# Design review of a minibinder against a DUF4156 domain-containing protein

The target is a DUF4156 domain-containing protein from Gammaproteobacteria.

Target sequence: MKFLLVLILILLTGCASRTPDPSPNAIFGKPPHLWSGQKMLTQSPEACARKGVEVLKSLSFIGVVKNGNYVYGTLLANRAAVKCIPNGSDTFVYAAVAGPDVKQVERLRNEIVWRL

Starting binder sequence: DEEDEDDAPVDEEEVQKVVDAVMKKLKKKIKKLKDPNATIEIEVNVPESIAGSSRLLLSKINSLGDEVYEHAPGYKGFIKITMNPVPN

Structure prediction before any mutation:
Amino acid sequence: MKFLLVLILILLTGCASRTPDPSPNAIFGKPPHLWSGQKMLTQSPEACARKGVEVLKSLSFIGVVKNGNYVYGTLLANRAAVKCIPNGSDTFVYAAVAGPDVKQVERLRNEIVWRL
Amino acid sequence: DEEDEDDAPVDEEEVQKVVDAVMKKLKKKIKKLKDPNATIEIEVNVPESIAGSSRLLLSKINSLGDEVYEHAPGYKGFIKITMNPVPN
Repeated sequence: MKFLLVLILILLTGCASRTPDPSPNAIFGKPPHLWSGQKMLTQSPEACARKGVEVLKSLSFIGVVKNGNYVYGTLLANRAAVKCIPNGSDTFVYAAVAGPDVKQVERLRNEIVWRL
Repeated sequence: DEEDEDDAPVDEEEVQKVVDAVMKKLKKKIKKLKDPNATIEIEVNVPESIAGSSRLLLSKINSLGDEVYEHAPGYKGFIKITMNPVPN
């Protein structure tokens, strides 16, 4: 019983702060990593931008703003941007995530690109 | 607005230097791109004084998408930018 709880606690206390990344000042003192991806969509640029809002919100980004074909938001110390570049009636969408933890930046960039 | 004008000003000139260095390296990597699925990796030095300004860096870097679209719209890989802090 106690041994199993200790093993589980090691796994859980490896993530023991249930609050993810609670040190914003320390996070802002680290170099940002910026990872991006892109793809071609058969949607219009306006539909792309509305989808960008939905995607960021589905990933729990806050402060999500759409300014024309440019969408951005924040999740903890991460910032994401989605730019919907017109290509005729289609869209070349570019998505980028910047943040201090490269594994989070990679995961968020992949999730955003997959969902677009 | 309300609080903010503290304009603890981010050193915009240093941010622009980082953006310019990234763009220059990206243009070179795009010109040499042989595999449209290859990852483009870029590494730049960032003064510690702006290391906490990822918001401003990201807003200036959004023109990266325009460069990729203009010069390599068929590119399918990922771009990874690592920013190394250096003393001022």

All structures and binding outcomes here are computed predictions, not measurements.

## p.Met83Tyr

Here p.Met83Tyr is predicted to lower binding sharply, so the starting design remains the running best. Met83, on the binder's second strand, rests against target Pro32 and Leu34. With tyrosine there, the binder can no longer be placed reliably on the target. A flexible methionine may fit this nonpolar patch in a way that a rigid, wider ring cannot.

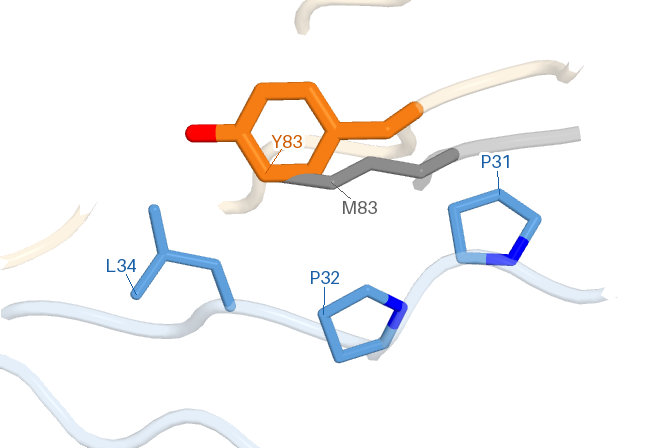
The p.Met83Tyr replacement beside target Pro31, Pro32 and Leu34, with the old side chain in gray, the new one in orange and target residues in blue. The close-ups each come from a single predicted structure, whose polar contacts are dashed; a bond that most other predictions lack is treated as absent in the text.

## p.Asp66Asn + p.Lys76His

The p.Asp66Asn + p.Lys76His mutant is expected to bind far less avidly than the running best. Asp66, on the binder's second helix, forms a salt bridge with target Lys83, whereas neutral asparagine only grazes target Lys83 and Ile85. Binder loop position 76 brushes target Gln38 before and after, and the binder shifts on the target. The lost charge pair is a plausible cause, but the two replacements cannot be judged separately.

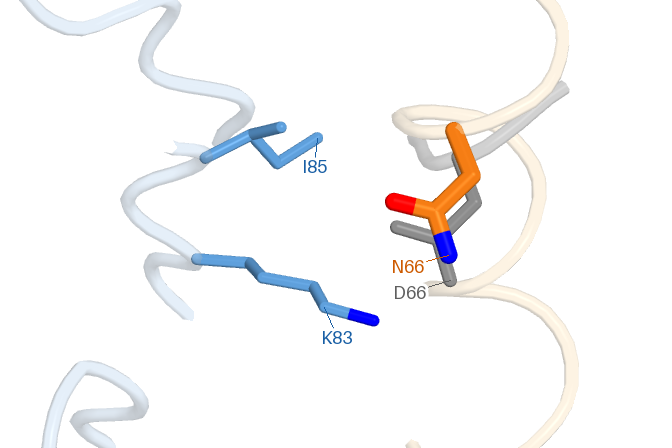
The p.Asp66Asn replacement beside target Lys83 and Ile85.

## p.Gly77Ser

With p.Gly77Ser, predicted binding weakens greatly. The backbone of this binder loop residue hydrogen-bonds to target Gln38 as either glycine or serine, yet the binder settles in a different position. The contact does not explain the loss; the loop may need a backbone shape that glycine adopts more easily.

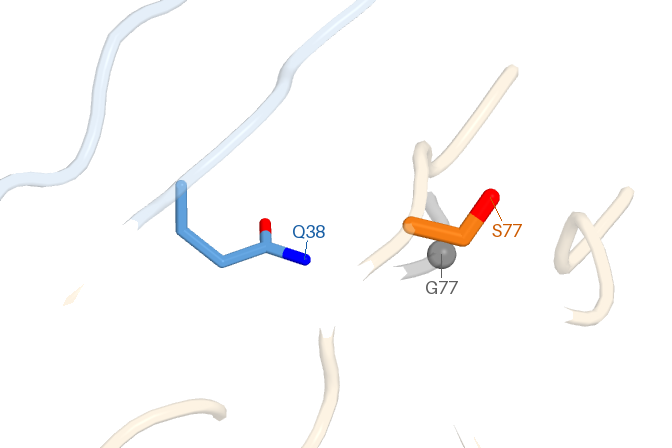
The p.Gly77Ser replacement beside target Gln38.

## p.Val68Tyr

According to the structural model, p.Val68Tyr greatly decreases binding to the target. Val68, on the binder's second helix, lies against target Phe92, and the tyrosine mutant yields no dependable bound arrangement. The long ring and its hydroxyl may be more than this site can accommodate.

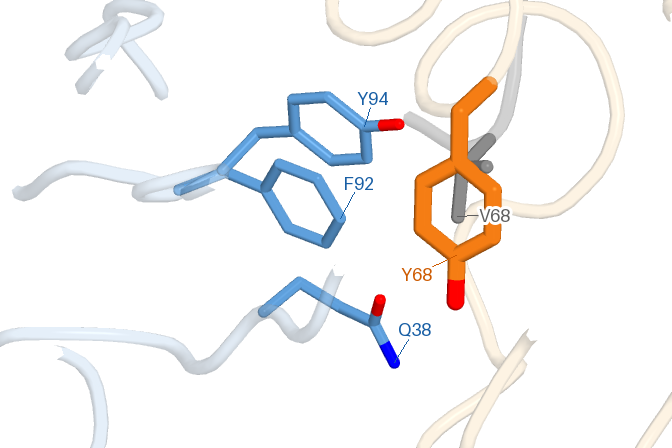
The p.Val68Tyr mutant laid onto the earlier design's pose, with target Gln38, Phe92 and Tyr94.

## p.Pro73Glu + p.Lys80Tyr

Against the running best, p.Pro73Glu + p.Lys80Tyr is predicted to make a much poorer binder. Beforehand, binder loop residue Pro73 only skims target Phe92, while binder strand residue Lys80 lies against target Trp35. Afterward, the complex is too uncertain to read contacts from. Losing proline's restraint on the loop or lysine's fit against the indole ring could each matter.

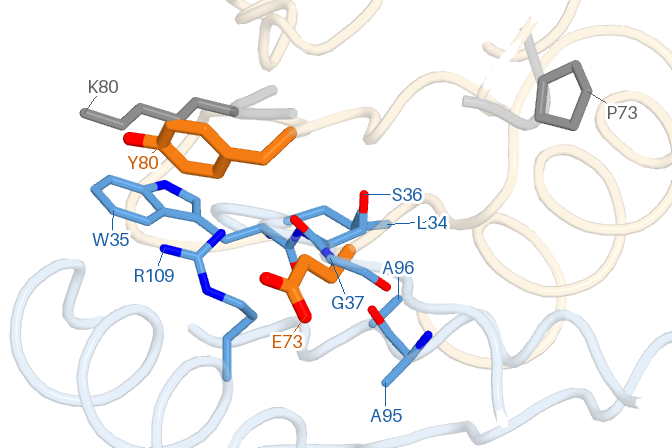
The p.Pro73Glu + p.Lys80Tyr mutant laid onto the earlier design's pose, with target residues including Leu34, Trp35, Ser36 and Arg109.

## p.Val68Leu

Here p.Val68Leu raises predicted binding substantially, and the mutant becomes the running best. Where valine meets only target Phe92, leucine reaches target Gln38, Phe92 and Tyr94. Along the same helix, binder Leu58 gains contact with target Ala96. Leucine is one carbon longer and probably fills space that valine leaves open. Given the tyrosine result, the site seems to favor a modest aliphatic extension over a large ring.

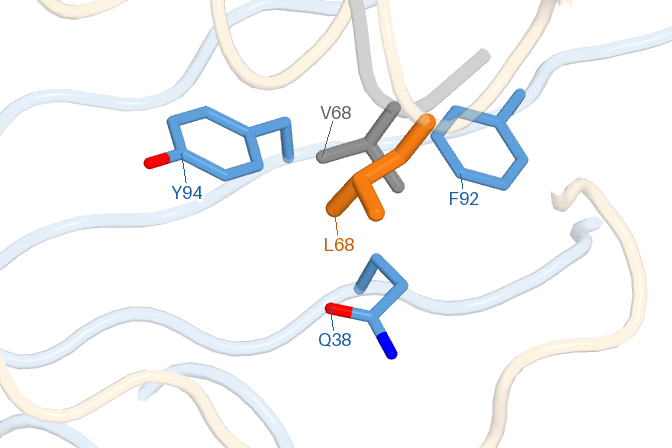
The p.Val68Leu replacement among target Gln38, Phe92 and Tyr94.

## p.Ile61Met

The p.Ile61Met mutant is expected to bind about as well as the running best, and it is not carried forward. At this position on the binder's second helix, both side chains rest on target Leu34. The contact appears to accept either a branched or a straight hydrophobic chain of this size.

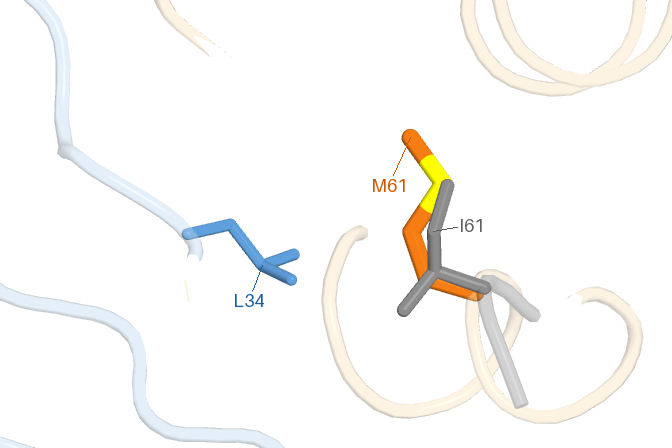
The p.Ile61Met replacement beside target Leu34.

## p.Asn62Asp

With p.Asn62Asp, modelled binding weakens. In the running best, binder helix residue Asn62 hydrogen-bonds to target Tyr70 and sits against both that ring and target Lys83. Aspartate trades these contacts for a salt bridge to the same lysine, while binder Ile61 moves from target Leu34 to target Ala81 and Tyr94. The new charge pair apparently does not repay the lost hydrogen bond and packing, perhaps because a carboxylate is costly to remove from water.

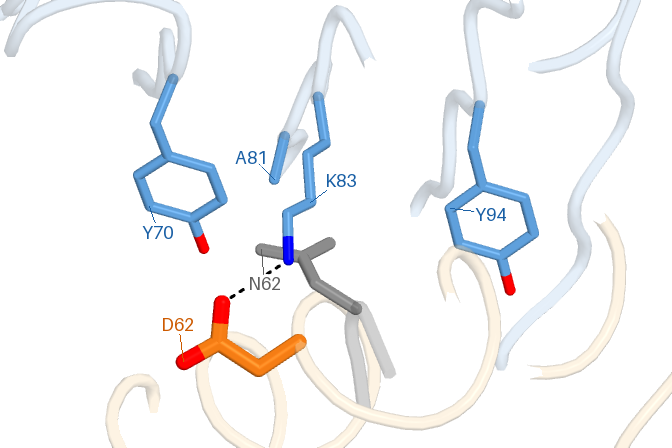
The p.Asn62Asp replacement among target Tyr70, Ala81, Lys83 and Tyr94.

## p.Gly52Ser + p.Arg55Trp

According to the structural model, p.Gly52Ser + p.Arg55Trp decreases binding. Binder loop residue Gly52 lightly touches target Asn25, Lys30 and Pro31, while serine holds no lasting contact. Binder helix residue Arg55 lies against target Arg79 despite their like charges; tryptophan removes that repulsion and spreads over target Pro32, Arg79, Ala98, Gly99 and Pro100.

However, binder Leu58 loses target Ala96 and binder Leu68 loses target Gln38, both contacts that arrive with p.Val68Leu. The broader local patch may come at the expense of how the rest of the helix sits.

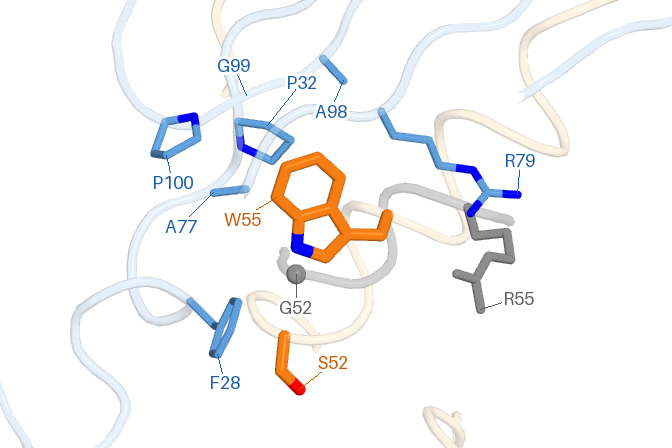
The p.Gly52Ser + p.Arg55Trp replacements with target residues including Phe28, Pro32, Arg79 and Pro100.

## p.Ile61Met + p.Tyr69Phe

Against the running best, p.Ile61Met + p.Tyr69Phe is predicted to leave binding essentially unchanged, and neither replacement is kept. Binder Met61 again preserves the contact with target Leu34. On the same helix, Phe69 retains tyrosine's packing against target Ile85, Asn87 and Phe92 but lacks its hydrogen bond to that asparagine. Since p.Ile61Met is neutral alone, the ring at position 69 seems to suffice without its hydroxyl.

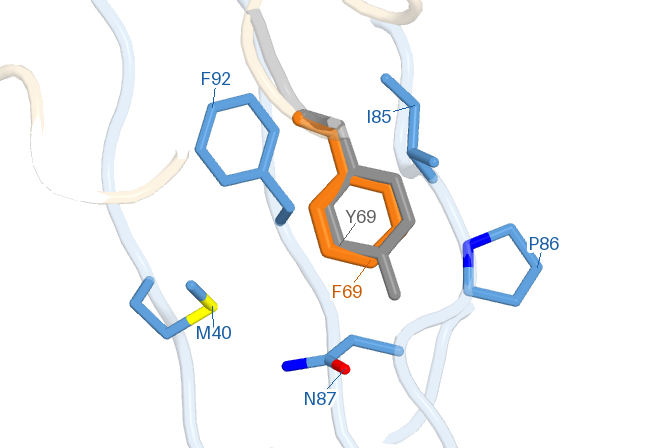
The p.Tyr69Phe replacement with target Met40, Ile85, Pro86, Asn87 and Phe92.

## p.Ile79Arg

Here p.Ile79Arg lowers predicted binding severely. Ile79, on the binder's second strand, makes a backbone-to-backbone hydrogen bond with target Ser36, and the arginine mutant has no trustworthy placement. Although that bond does not involve the side chain, a β-branched, nonpolar residue may help hold the strand in shape for pairing.

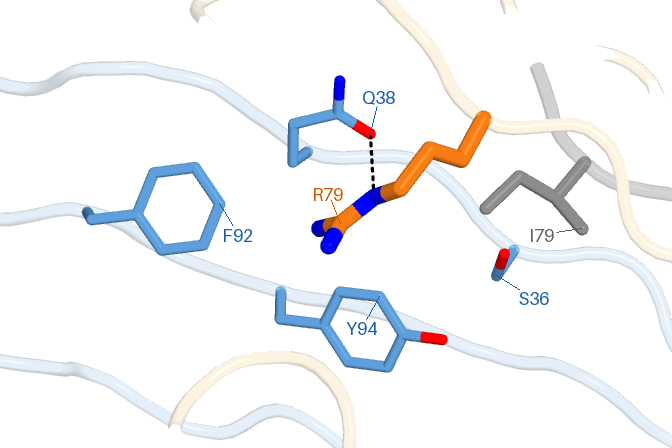
The p.Ile79Arg replacement with target Ser36, Gln38, Phe92 and Tyr94.

## p.Ala8Met + p.Lys76Ser

The p.Ala8Met + p.Lys76Ser mutant is expected to bind much less avidly than the running best. Binder loop position 8 has no persistent target contact in either form, and serine at binder position 76 grazes target Gln38 just as lysine does. Even so, the binder moves and its Leu58 loses target Ala96. The local contacts do not explain this. Both mutants that replace Lys76 shift the binder, which suggests a role in shaping the loop, though neither isolates it.

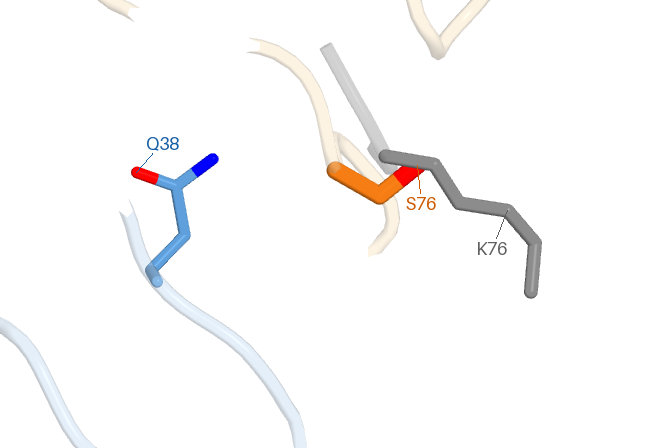
The p.Lys76Ser replacement beside target Gln38.

## p.Asp66Glu

With p.Asp66Glu, computed binding weakens. Glutamate keeps the salt bridge from the binder helix to target Lys83 and adds contact with target Ile85, so the contacts alone do not account for the decline. The shorter aspartate may form the bridge with better geometry or less loss of side-chain freedom.

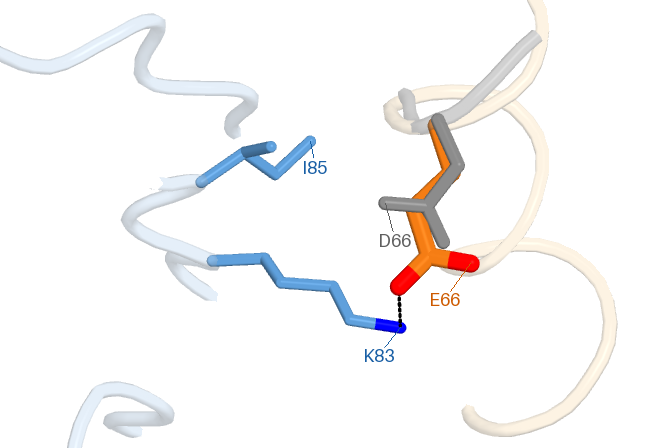
The p.Asp66Glu replacement beside target Lys83 and Ile85.

## p.Leu64Tyr

According to the structural model, p.Leu64Tyr sharply decreases binding. Leucine and tyrosine at this binder helix position both lie against target Tyr94, but in the mutant binder Leu58 no longer reaches target Ala96. The larger ring gains no new partner and may keep the helix from seating closely.

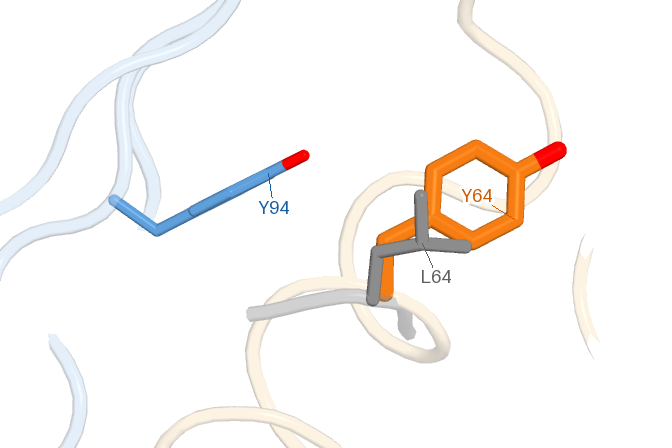
The p.Leu64Tyr replacement beside target Tyr94.

## p.Arg55Asp + p.Phe78Tyr

Against the running best, p.Arg55Asp + p.Phe78Tyr is predicted to give a roughly equivalent binder, and it is not adopted. Binder Asp55 turns the like-charge approach to target Arg79 into a salt bridge. Tyrosine at binder loop position 78 keeps phenylalanine's contacts with target Gly37 and Arg109, and binder Ala51 picks up target Lys30. Either the charge pair is worth little here or the two replacements offset each other.

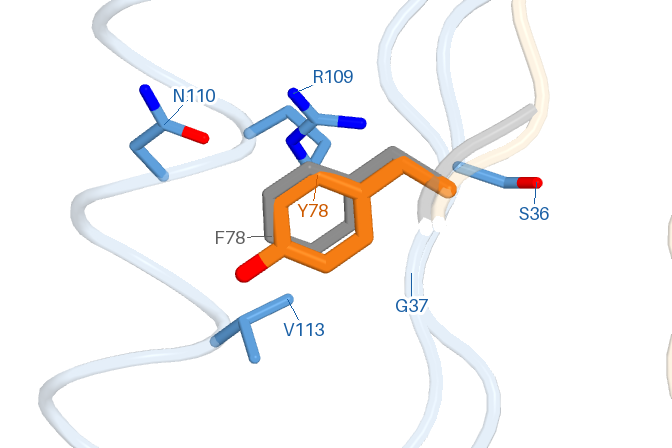
The p.Phe78Tyr replacement with target Ser36, Gly37, Arg109, Asn110 and Val113.

## p.Asn62Leu + p.Phe78Pro

Here p.Asn62Leu + p.Phe78Pro raises predicted binding, and both replacements join p.Val68Leu in the running best. Binder Leu62 gives up the hydrogen bond to target Tyr70 but still lies against target Tyr70 and Lys83, adding target Tyr72, Ala81 and Tyr94. Binder Pro78 keeps target Arg109 and loses target Gly37, while binder Met83 loses target Pro32.

Leucine plausibly suits this tyrosine-lined patch better than a polar side chain does, and proline may stiffen the loop leading into the strand. Neither is tested alone, so the gain belongs to the pair.

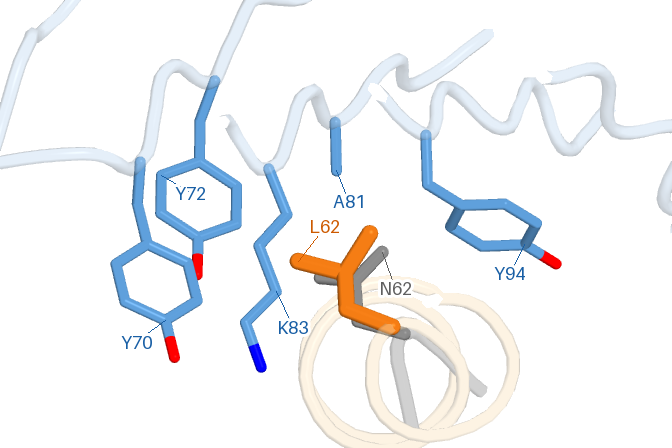
The p.Asn62Leu replacement among target Tyr70, Tyr72, Ala81, Lys83 and Tyr94.

## p.Ile81Val

The p.Ile81Val mutant is expected to bind much as the running best does, so isoleucine stays. At this binder strand position, valine preserves both the backbone hydrogen bond and the packing with target Leu34. Elsewhere, binder Pro78 gains target Trp35 and binder Leu58 loses target Leu34. Either β-branched side chain appears adequate for the pairing.

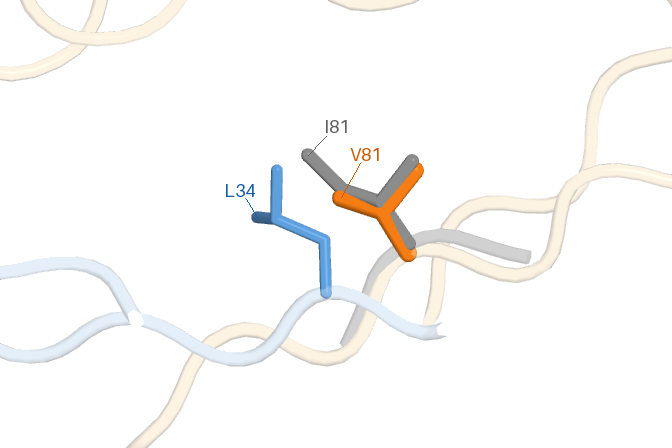
The p.Ile81Val replacement beside target Leu34.

## p.Leu62Tyr + p.Ile79Glu

With p.Leu62Tyr + p.Ile79Glu, predicted binding weakens drastically. Binder Tyr62 retains only target Lys83 from leucine's broad patch. Binder Glu79 keeps the backbone pairing with target Ser36 and adds hydrogen bonds to target Ser36 and Gln38, but binder Leu68 loses its contact with that glutamine. Tyrosine may be too large for the patch, and glutamate may bring charge into a site better suited to a nonpolar group. Either could drive the loss.

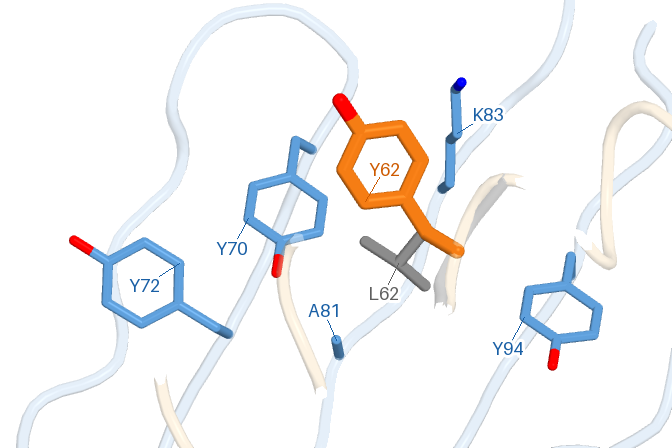
The p.Leu62Tyr replacement with target Tyr70, Tyr72, Ala81, Lys83 and Tyr94.

## p.Tyr69Phe + p.Ile79Tyr

According to the structural model, p.Tyr69Phe + p.Ile79Tyr greatly decreases binding. Binder Tyr79 keeps the pairing with target Ser36 and adds packing against target Leu34, Ser36 and Tyr94, but the binder is displaced. Its Phe69 leaves target Ile85 and Asn87 to lie on target Phe92 and Tyr94. Binder Leu58 exchanges target Leu34 and Ala80 for Pro32, binder Leu62 gains target Arg79 and Ala96, and binder Ser54 loses its hydrogen bond to target Arg79.

Because p.Tyr69Phe is tolerated in an earlier background, the bulky ring at position 79 is the likelier cause, though this mutant does not isolate it.

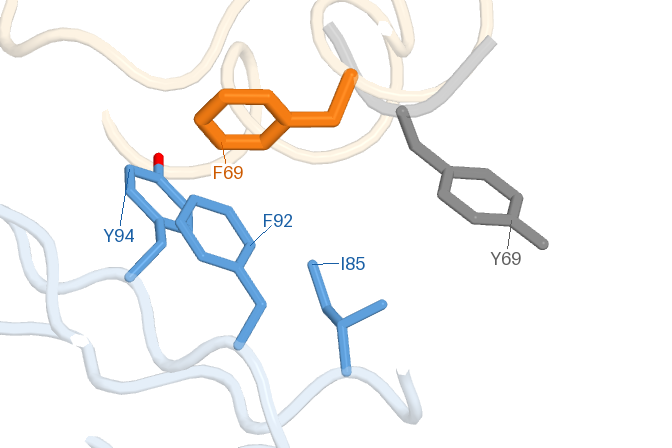
The p.Tyr69Phe replacement with target Ile85, Phe92 and Tyr94, the old binder laid onto the new pose.

## Final design: p.Asn62Leu + p.Val68Leu + p.Phe78Pro

The best design overall carries p.Asn62Leu + p.Val68Leu + p.Phe78Pro. It is predicted to bind far better than the starting design, and its interface is modelled with confidence.

Final binder sequence: DEEDEDDAPVDEEEVQKVVDAVMKKLKKKIKKLKDPNATIEIEVNVPESIAGSSRLLLSKILSLGDELYEHAPGYKGPIKITMNPVPN

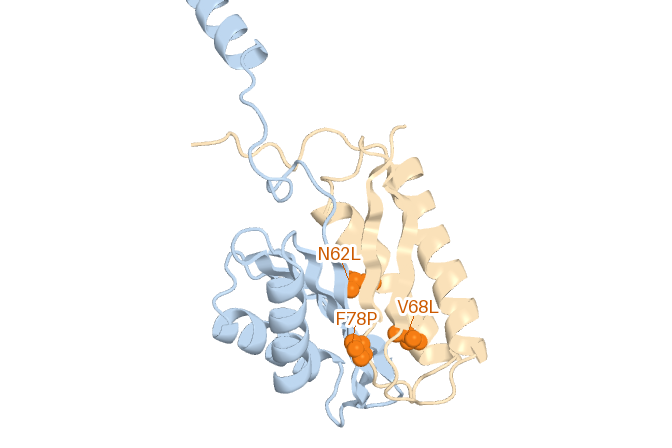
The whole final complex, with the target in pale blue, the binder in pale orange and the side chains that differ from the start as orange spheres.

## What the predictions favor

The predictions favor a binder helix that lays medium-sized aliphatic side chains across the target's strands. Binder Leu58 covers target Leu34, Arg79, Ala80, Ala81 and Ala96, and binder Leu62 sits among target Tyr70, Tyr72 and Tyr94. Binder Leu64 meets target Tyr94, while binder Leu68, the one gain traced to a single replacement, spans target Gln38, Phe92 and Tyr94. Aspartate is preferred at binder position 66, opposite target Lys83. Binder position 61 accepts isoleucine or methionine, and position 69 appears to accept tyrosine or phenylalanine.

They also favor a binder strand paired through its backbone with target Leu34 and Ser36. On the binder, this means isoleucine at 79, isoleucine or valine at 81 and methionine at 83, with Gly77 in the preceding loop against target Gln38. Binder Pro78 is supported only together with Leu62. Binder Pro73, Lys76 and Lys80 are prudent to keep, although the evidence comes only from paired replacements.

The predictions disfavor tyrosine at binder positions 64, 68 and 83, and less certainly at 62 and 79. They also argue against aspartate at 62 and charged residues at 79. An added salt bridge or a wider local contact does not by itself improve predicted binding, and every mutant that shifts the binder on the target fares much worse.